The binder covers a patch of ACR, a protein from Actinomycetota, where a helix lies beside a set of strands and their loops. The helix presents mostly small side chains, alanine and glycine, while the strands and loops are rich in glutamate.

Target sequence: MSESIDFGSVTHFTVGTLGEPGHRVFLLQAGSGSLILTVKVEKTQVLALIQGLAAAVEELPRPHELAGDQVLIGDLTPQWVVGSIEIEVDSITELIEVELEELVAEDEEPDSARFIITREQAAQFAITATRLVERGRPPCPLCGYPLDPEGHSCPRTNGHRAPSL

Starting nanobody (VHH) sequence: EVQLVESGGGLVQPGGSLRLSCAASGFLFFMRRMSWVRQAPGKGLEWVADINPTGGVKYYVDSVKGRFTISRDNAKKSLYLQMNSLRAEDTAVYYCARPPPGVRGDPNVDHRGQGTLVTVSS

Predicted starting complex, target first:
């Protein structure tokens, strides 16, 4: 059944993967206590979140310290597939609002979730998500650093073109 | 300060085409849904189209489906509306708009620009 849920401030906010490189499924979780939302996201949405949350943190005073790293918990069956993610920074409260909306056919009403995170949670999420995205790339056969389509800075090539995807 | 500046309006004959542009600044454009809304002479605001932050999910009012295409370029902080097969009833001031987070299909918006006039006439 379609629902719009406002979680308010959350204590749990993280991303993780299931499966092997090349076939990974990304899951996002948000919530507090026993009320945890688990949803499916695509790698490109995770990349957008990394960029968006980093930008949001830059609009706010520097975090005092990072939130603790979090992992996926509980039932990992995704409740729905995310179609859209929005972020808004509230400079007065210094908090970040996140809105997730389900991917649905044009004439269907999407599920949605709204929650509020701190700049510390946003910064930690961006770090966790970056680590997950980088782990999913095949390693460079020379240096072990993750490959990408444009190449990478490879210490083993001494300036020659690094291996790429 | 949020700014939205529309351009590309003008006079066009029925069946013609126009491409509207909107330059955005003062907010995280790439993380917000954007909309086009329009106001025909003597009428209220009508929602025309929505596009999600990545550009992958689009919605249109029934009267423009198949004729109008909303798009965005997040690197240029720009929103577009390609209008084809224009009809007299498309005559309106068109506004680039940013709705509240999570809101779609609604002419009531957080911010909108000054608008650009599209006149479809023989």

All structures and outcomes here come from a structural model and are plausible predictions, untested by experiment. Numbering is sequential along each chain. Every replacement is in the nanobody, and each mutant is built on and compared with the incumbent, the best design so far.

## Gly102 to Gln

Gly102, in CDR3, hydrogen-bonds through its backbone to target Glu86. Glutamine here is predicted to impair binding severely. No reliable pose emerges, perhaps because the loop has little room for a side chain or needs a backbone shape that favors glycine.

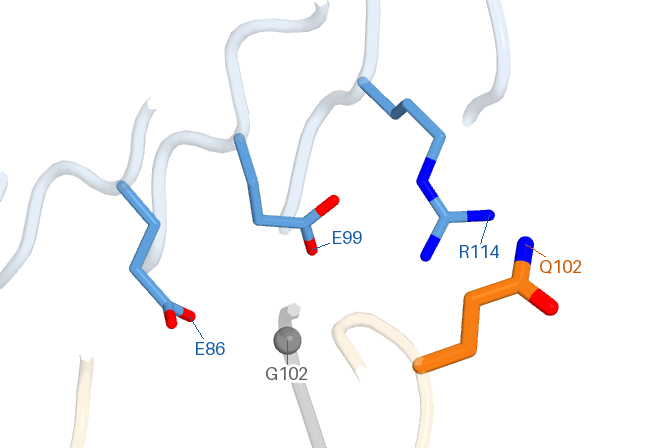
Gly102 to Gln laid onto the incumbent's pose, with the old residue gray, the new one orange and target Glu86, Glu99 and Arg114 blue. The close-ups each come from a single predicted structure, whose polar contacts are dashed; the text follows the consensus of the predictions, so the two can differ.

## Arg33 to Gly

Arg33, in CDR1, forms salt bridges with target Glu86 and Glu101, and its backbone also bonds to that Glu86. The glycine mutant is predicted to bind far worse and cannot be placed with confidence. It probably misses the positive charge that spanned the two carboxylates.

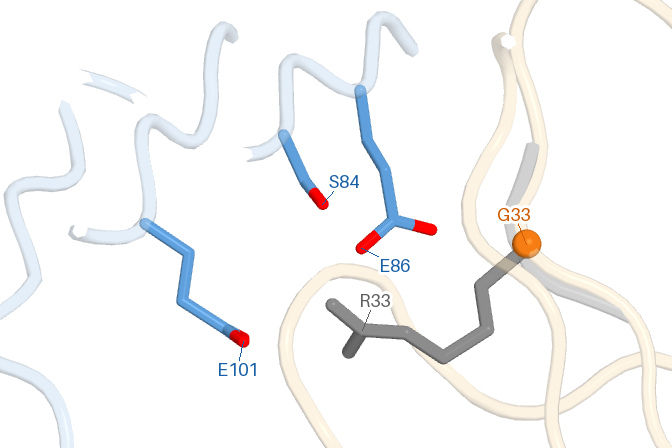
Arg33 to Gly on the incumbent's pose, with target Ser84, Glu86 and Glu101.

## Met31 to Ser, Pro101 to Tyr

Met31 of CDR1 rests against target Gly52, Ile85 and Ile87, pairing backbones with the last. Pro101 of CDR3 touches target Glu88 and makes a backbone hydrogen bond to target Arg114. With serine and tyrosine in their places, predicted affinity is much lower. The pose is uncertain, and neither replacement can be blamed alone.

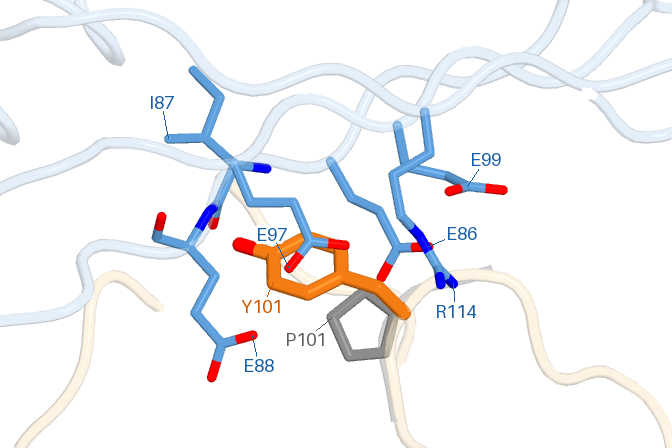
Pro101 to Tyr on the incumbent's pose, near target Glu88, Glu97 and Arg114.

## Arg32 to Tyr

Arg32, in CDR1, pairs its charge with target Glu86 and Glu88. With tyrosine, the modelled interface deteriorates sharply, leaving no dependable pose. The likely reason is that a neutral ring can replace neither salt bridge.

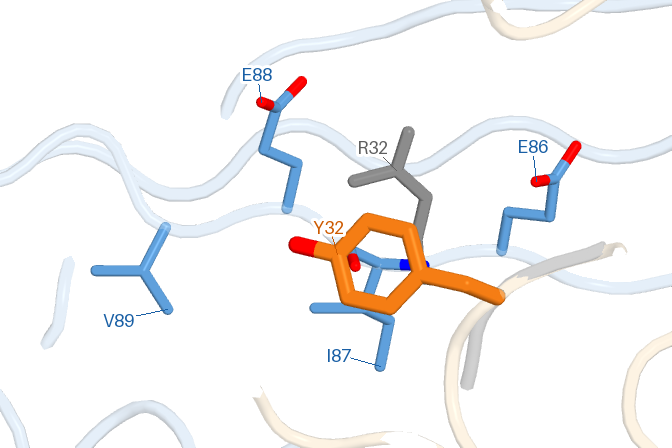
Arg32 to Tyr on the incumbent's pose, beside target Glu86 and Glu88.

## Pro101 to Asn

This mutant changes only Pro101, the neighbor of target Glu88 and Arg114. It is predicted to bind more weakly. Asn101 trades those partners for target Glu86, and binder Arg33 loses its backbone bond to that glutamate, although binder Leu28 gains contact with target Ala55. The lost hydrogen bonds may outweigh what the short amide adds.

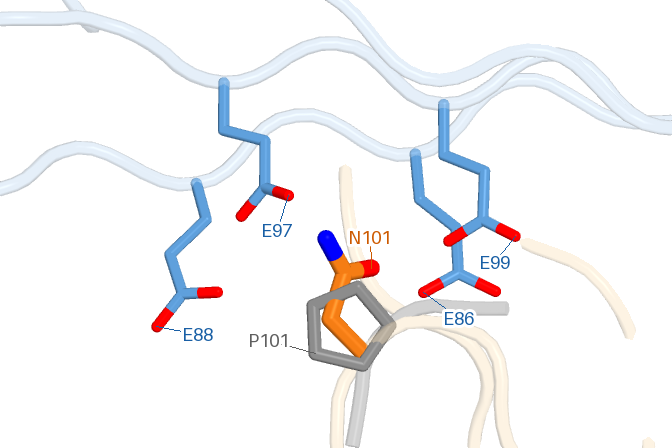
Pro101 to Asn, with target Glu86, Glu88, Glu97 and Glu99.

## Arg32 to Ser, Pro101 to Ala

Both old residues meet target Glu88; Arg32 also bridges to target Glu86, and Pro101 bonds to target Arg114. The serine and alanine pair is predicted to impair binding greatly. No trustworthy pose results, which fits a need for the arginine's charge, though alanine may contribute.

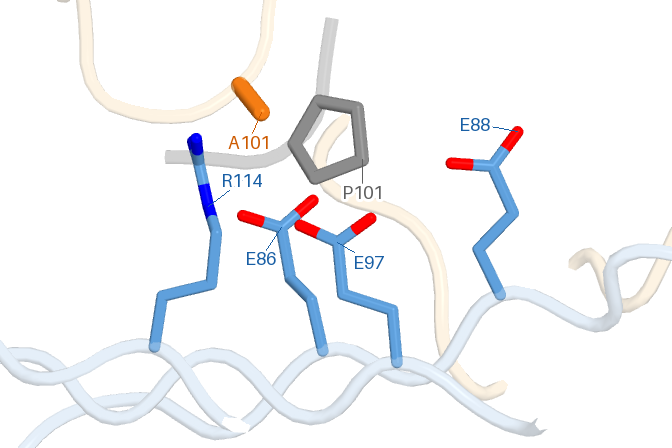
Pro101 to Ala on the incumbent's pose, near target Glu88 and Arg114.

## Met31 to Leu, Pro100 to Asn

Met31 sits between the target's helix and strand, at Gly52, Ile85 and Ile87, while Pro100 of CDR3 has no lasting target contact. Predicted affinity is far lower with leucine and asparagine. The model settles on no clear pose; either leucine's branched shape or a looser CDR3 could be responsible.

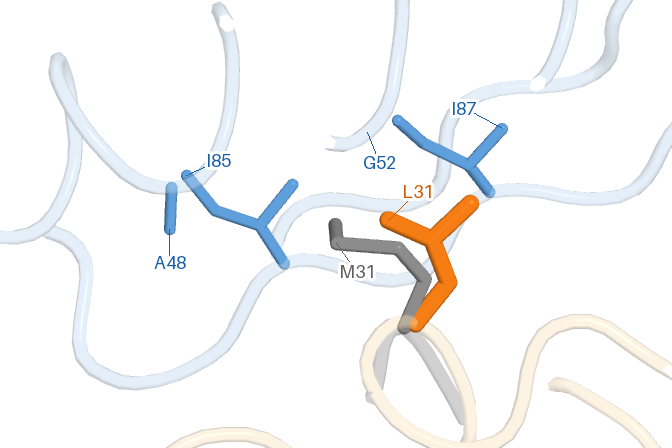
Met31 to Leu on the incumbent's pose, among target Ala48, Gly52, Ile85 and Ile87.

## Pro101 to Arg

Arginine takes the place of Pro101, beside target Glu88 and Arg114. Predicted affinity is essentially unchanged, and the starting design remains the incumbent. Arg101 keeps both contacts, touches target Glu86 and forms salt bridges with target Glu97 and Glu99. However, binder Asn52 loses its hydrogen bond to target Ser84, and the backbone of binder Gly102 switches from target Glu86 to Glu99. These shifts, and the cost of stripping water from charged groups, may cancel the gain.

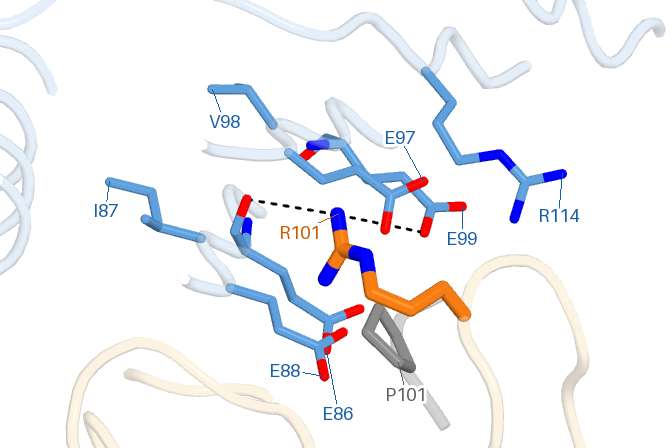
Pro101 to Arg, with target Glu86, Glu88, Glu97, Glu99 and Arg114.

## Thr54 to Asn, Val57 to Ile

In CDR2, Thr54 has no stable partner and Val57 only grazes target Gly83, Ser84 and Leu103. The mutant with asparagine and isoleucine is predicted to bind much more tightly, and both replacements carry forward. Ile57 settles against target Gly83, while Asn54 still makes no persistent contact. Closer packing may help, but this small change hardly explains so large a gain, and neither replacement is tested alone.

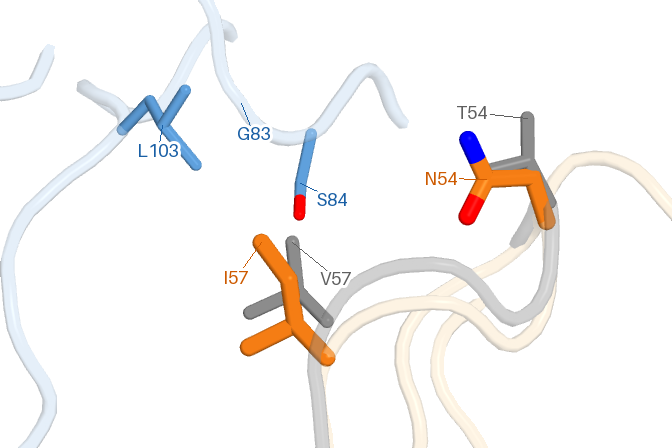
Thr54 to Asn and Val57 to Ile, with target Gly83, Ser84 and Leu103.

## Arg33 to His, Pro53 to Phe

Arg33 bridges target Glu86 and Glu101, and Pro53 of CDR2 leans on the same Glu86. With histidine and phenylalanine, the modelled interface deteriorates badly and no pose is convincing. Histidine, shorter and mostly neutral, probably cannot keep the salt bridges, though the bulky phenylalanine may also interfere.

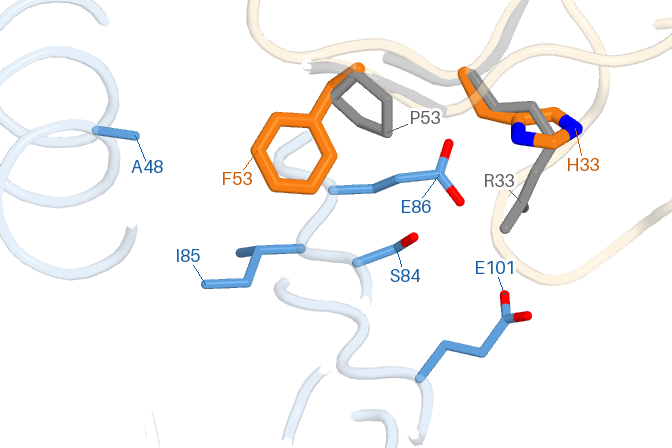
Arg33 to His and Pro53 to Phe on the incumbent's pose, near target Ser84, Glu86 and Glu101.

## Pro101 to Ile

In the current incumbent, Pro101 touches only target Glu88. Isoleucine is predicted to improve binding and is kept. It lies against target Glu86, Ile87, Glu97 and Glu99, its backbone bonds to target Arg114, and binder Arg98 gains a salt bridge with target Glu88. A branched hydrocarbon may suit this acidic spot by fitting against the glutamates' carbon stems without burying a polar group of its own.

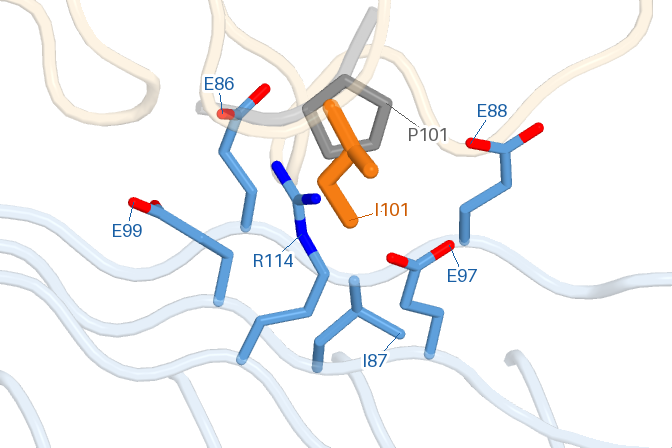
Pro101 to Ile, with target Glu86, Ile87, Glu97, Glu99 and Arg114.

## Leu28 to Tyr

Leu28, in CDR1, rests on Ala56 of the target helix. The tyrosine mutant is predicted to bind worse. The ring meets target Ala55 and Glu59 instead. Despite some new packing elsewhere, binder Met31 loses target Ile85, binder Arg98 its salt bridge and binder Ile101 its backbone bond, suggesting that the larger residue nudges the whole nanobody.

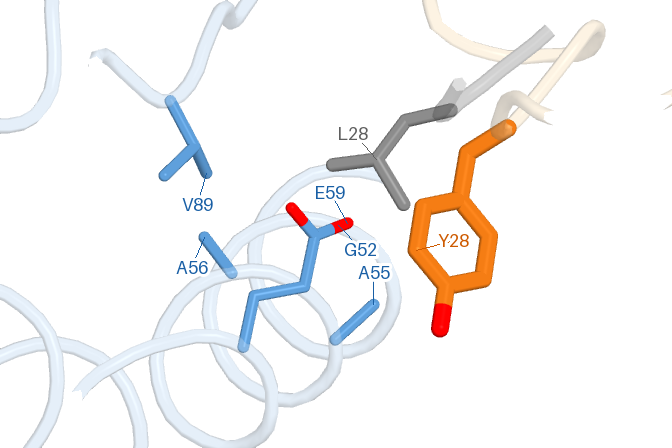
Leu28 to Tyr, with target Ala55, Ala56 and Glu59.

## Pro53 to Trp

Tryptophan replaces Pro53, which lies against target Glu86. Predicted affinity is lower. Trp53 reaches target Gln45, Ala48, Ser84 and Ile85 and hydrogen-bonds to the backbone of target Gly83, but it leaves target Glu86, and binder Ile101 loses its bond to target Arg114. Accommodating the ring may cost more than its contacts return.

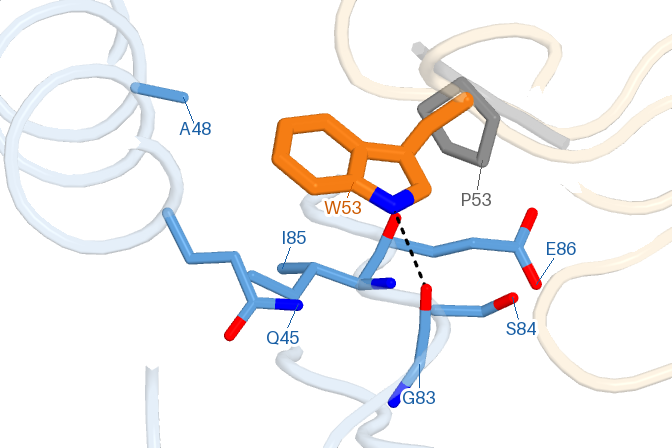
Pro53 to Trp, with target Gln45, Ala48, Gly83, Ser84 and Ile85.

## Met31 to Phe

Met31, lodged among target Gly52, Ile85 and Ile87, is the only residue changed here. Phenylalanine is predicted to impair binding heavily. The backbone pairing survives, but the ring exchanges target Ile85 for Ala48, and binder Phe30 comes away from target Gly52. A flexible chain seems to fit this groove better than a rigid ring.

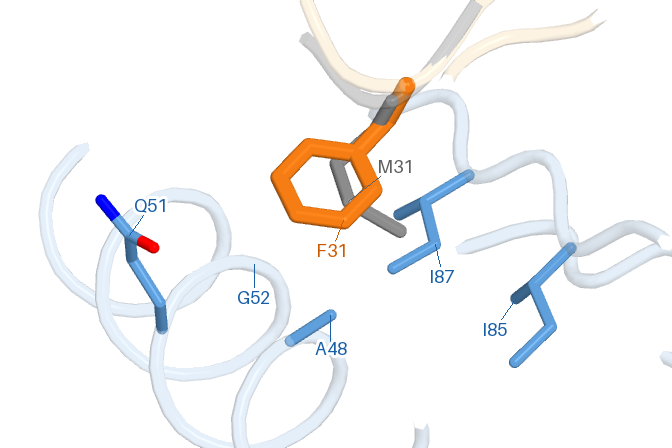
Met31 to Phe, with target Ala48, Gly52, Ile85 and Ile87.

## Gly102 to Ser

Serine adds a small side chain at Gly102, whose backbone bonds to target Glu86. The mutant is predicted to bind more weakly. Ser102 keeps that bond, touches target Glu99 and hydrogen-bonds to target Arg114, so the contacts do not explain the result. Backbone strain is one possibility.

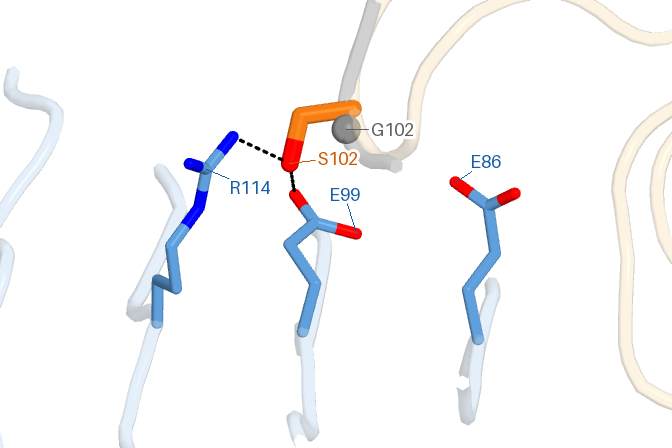
Gly102 to Ser, with target Glu86, Glu99 and Arg114.

## Gly102 to Glu

The same glycine, bonded to target Glu86, now becomes glutamate. The mutant is predicted to bind far worse and has no credible pose. Repulsion from the target's acids may contribute, but neutral glutamine also fares very poorly, which points to size or backbone shape.

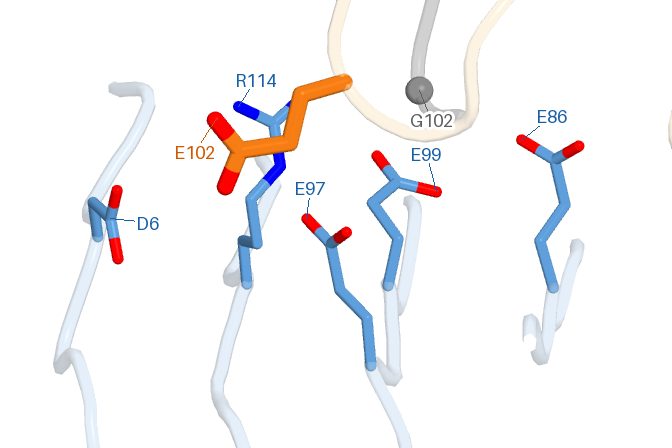
Gly102 to Glu on the incumbent's pose, near target Glu86, Glu97, Glu99 and Arg114.

## Met31 to Tyr, Ile57 to His

Met31 contacts target Gly52, Ile85 and Ile87, and Ile57 covers target Gly83. With tyrosine and histidine, the modelled interface deteriorates greatly. Tyr31 hydrogen-bonds to the backbone of target Ala48 and Gly52 but loses target Ile85, and His57 merely brushes target Val104. Hydrogen bonds in CDR2 rearrange, and binder Phe30 lifts off the helix. The ring at 31 probably crowds the groove as phenylalanine seems to, though histidine's share is unknown.

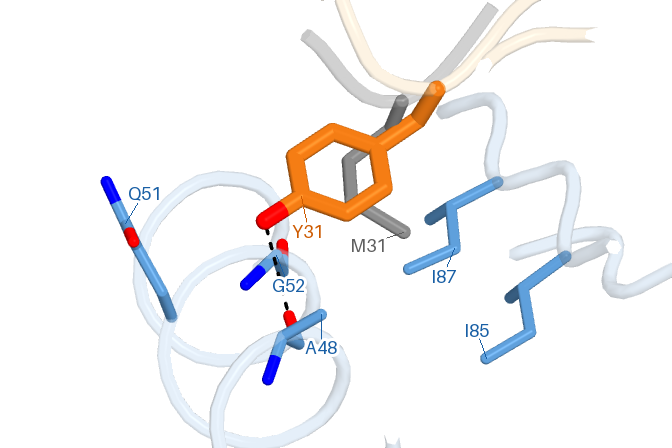
Met31 to Tyr, with target Ala48, Gln51, Gly52, Ile85 and Ile87.

## The best design and what the target wants

The best design in the series carries Thr54 to Asn, Val57 to Ile and Pro101 to Ile, and is predicted to bind far better than the start, with a confidently modelled interface.

Final sequence: EVQLVESGGGLVQPGGSLRLSCAASGFLFFMRRMSWVRQAPGKGLEWVADINPNGGIKYYVDSVKGRFTISRDNAKKSLYLQMNSLRAEDTAVYYCARPPIGVRGDPNVDHRGQGTLVTVSS

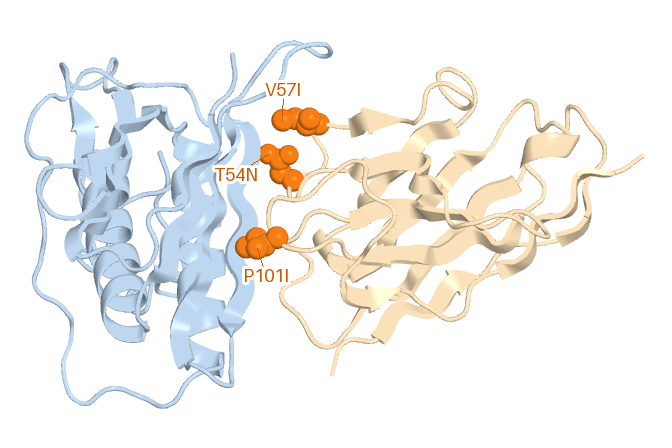
The whole final complex, with the target pale blue, the binder pale orange and the side chains that differ from the start as orange spheres.

The predictions favor a binder that meets the acidic strands with arginines at 32 and 33, bridging to target Glu86, Glu88 and Glu101. Binder Arg98 and Arg104 add salt bridges, though neither is varied here. Between helix and strand, the model prefers a slender methionine at 31, paired by its backbone with target Ile87. It also favors isoleucine at binder position 101, glycine at 102, and Ile57 together with Asn54 in CDR2.

The same predictions argue against removing either CDR1 arginine, adding a side chain at binder position 102, or placing aromatic rings at 28, 31 or 53. Extra contacts alone are a poor guide on this surface, so a new side chain is expected to help most when it leaves the existing salt bridges and backbone bonds in place.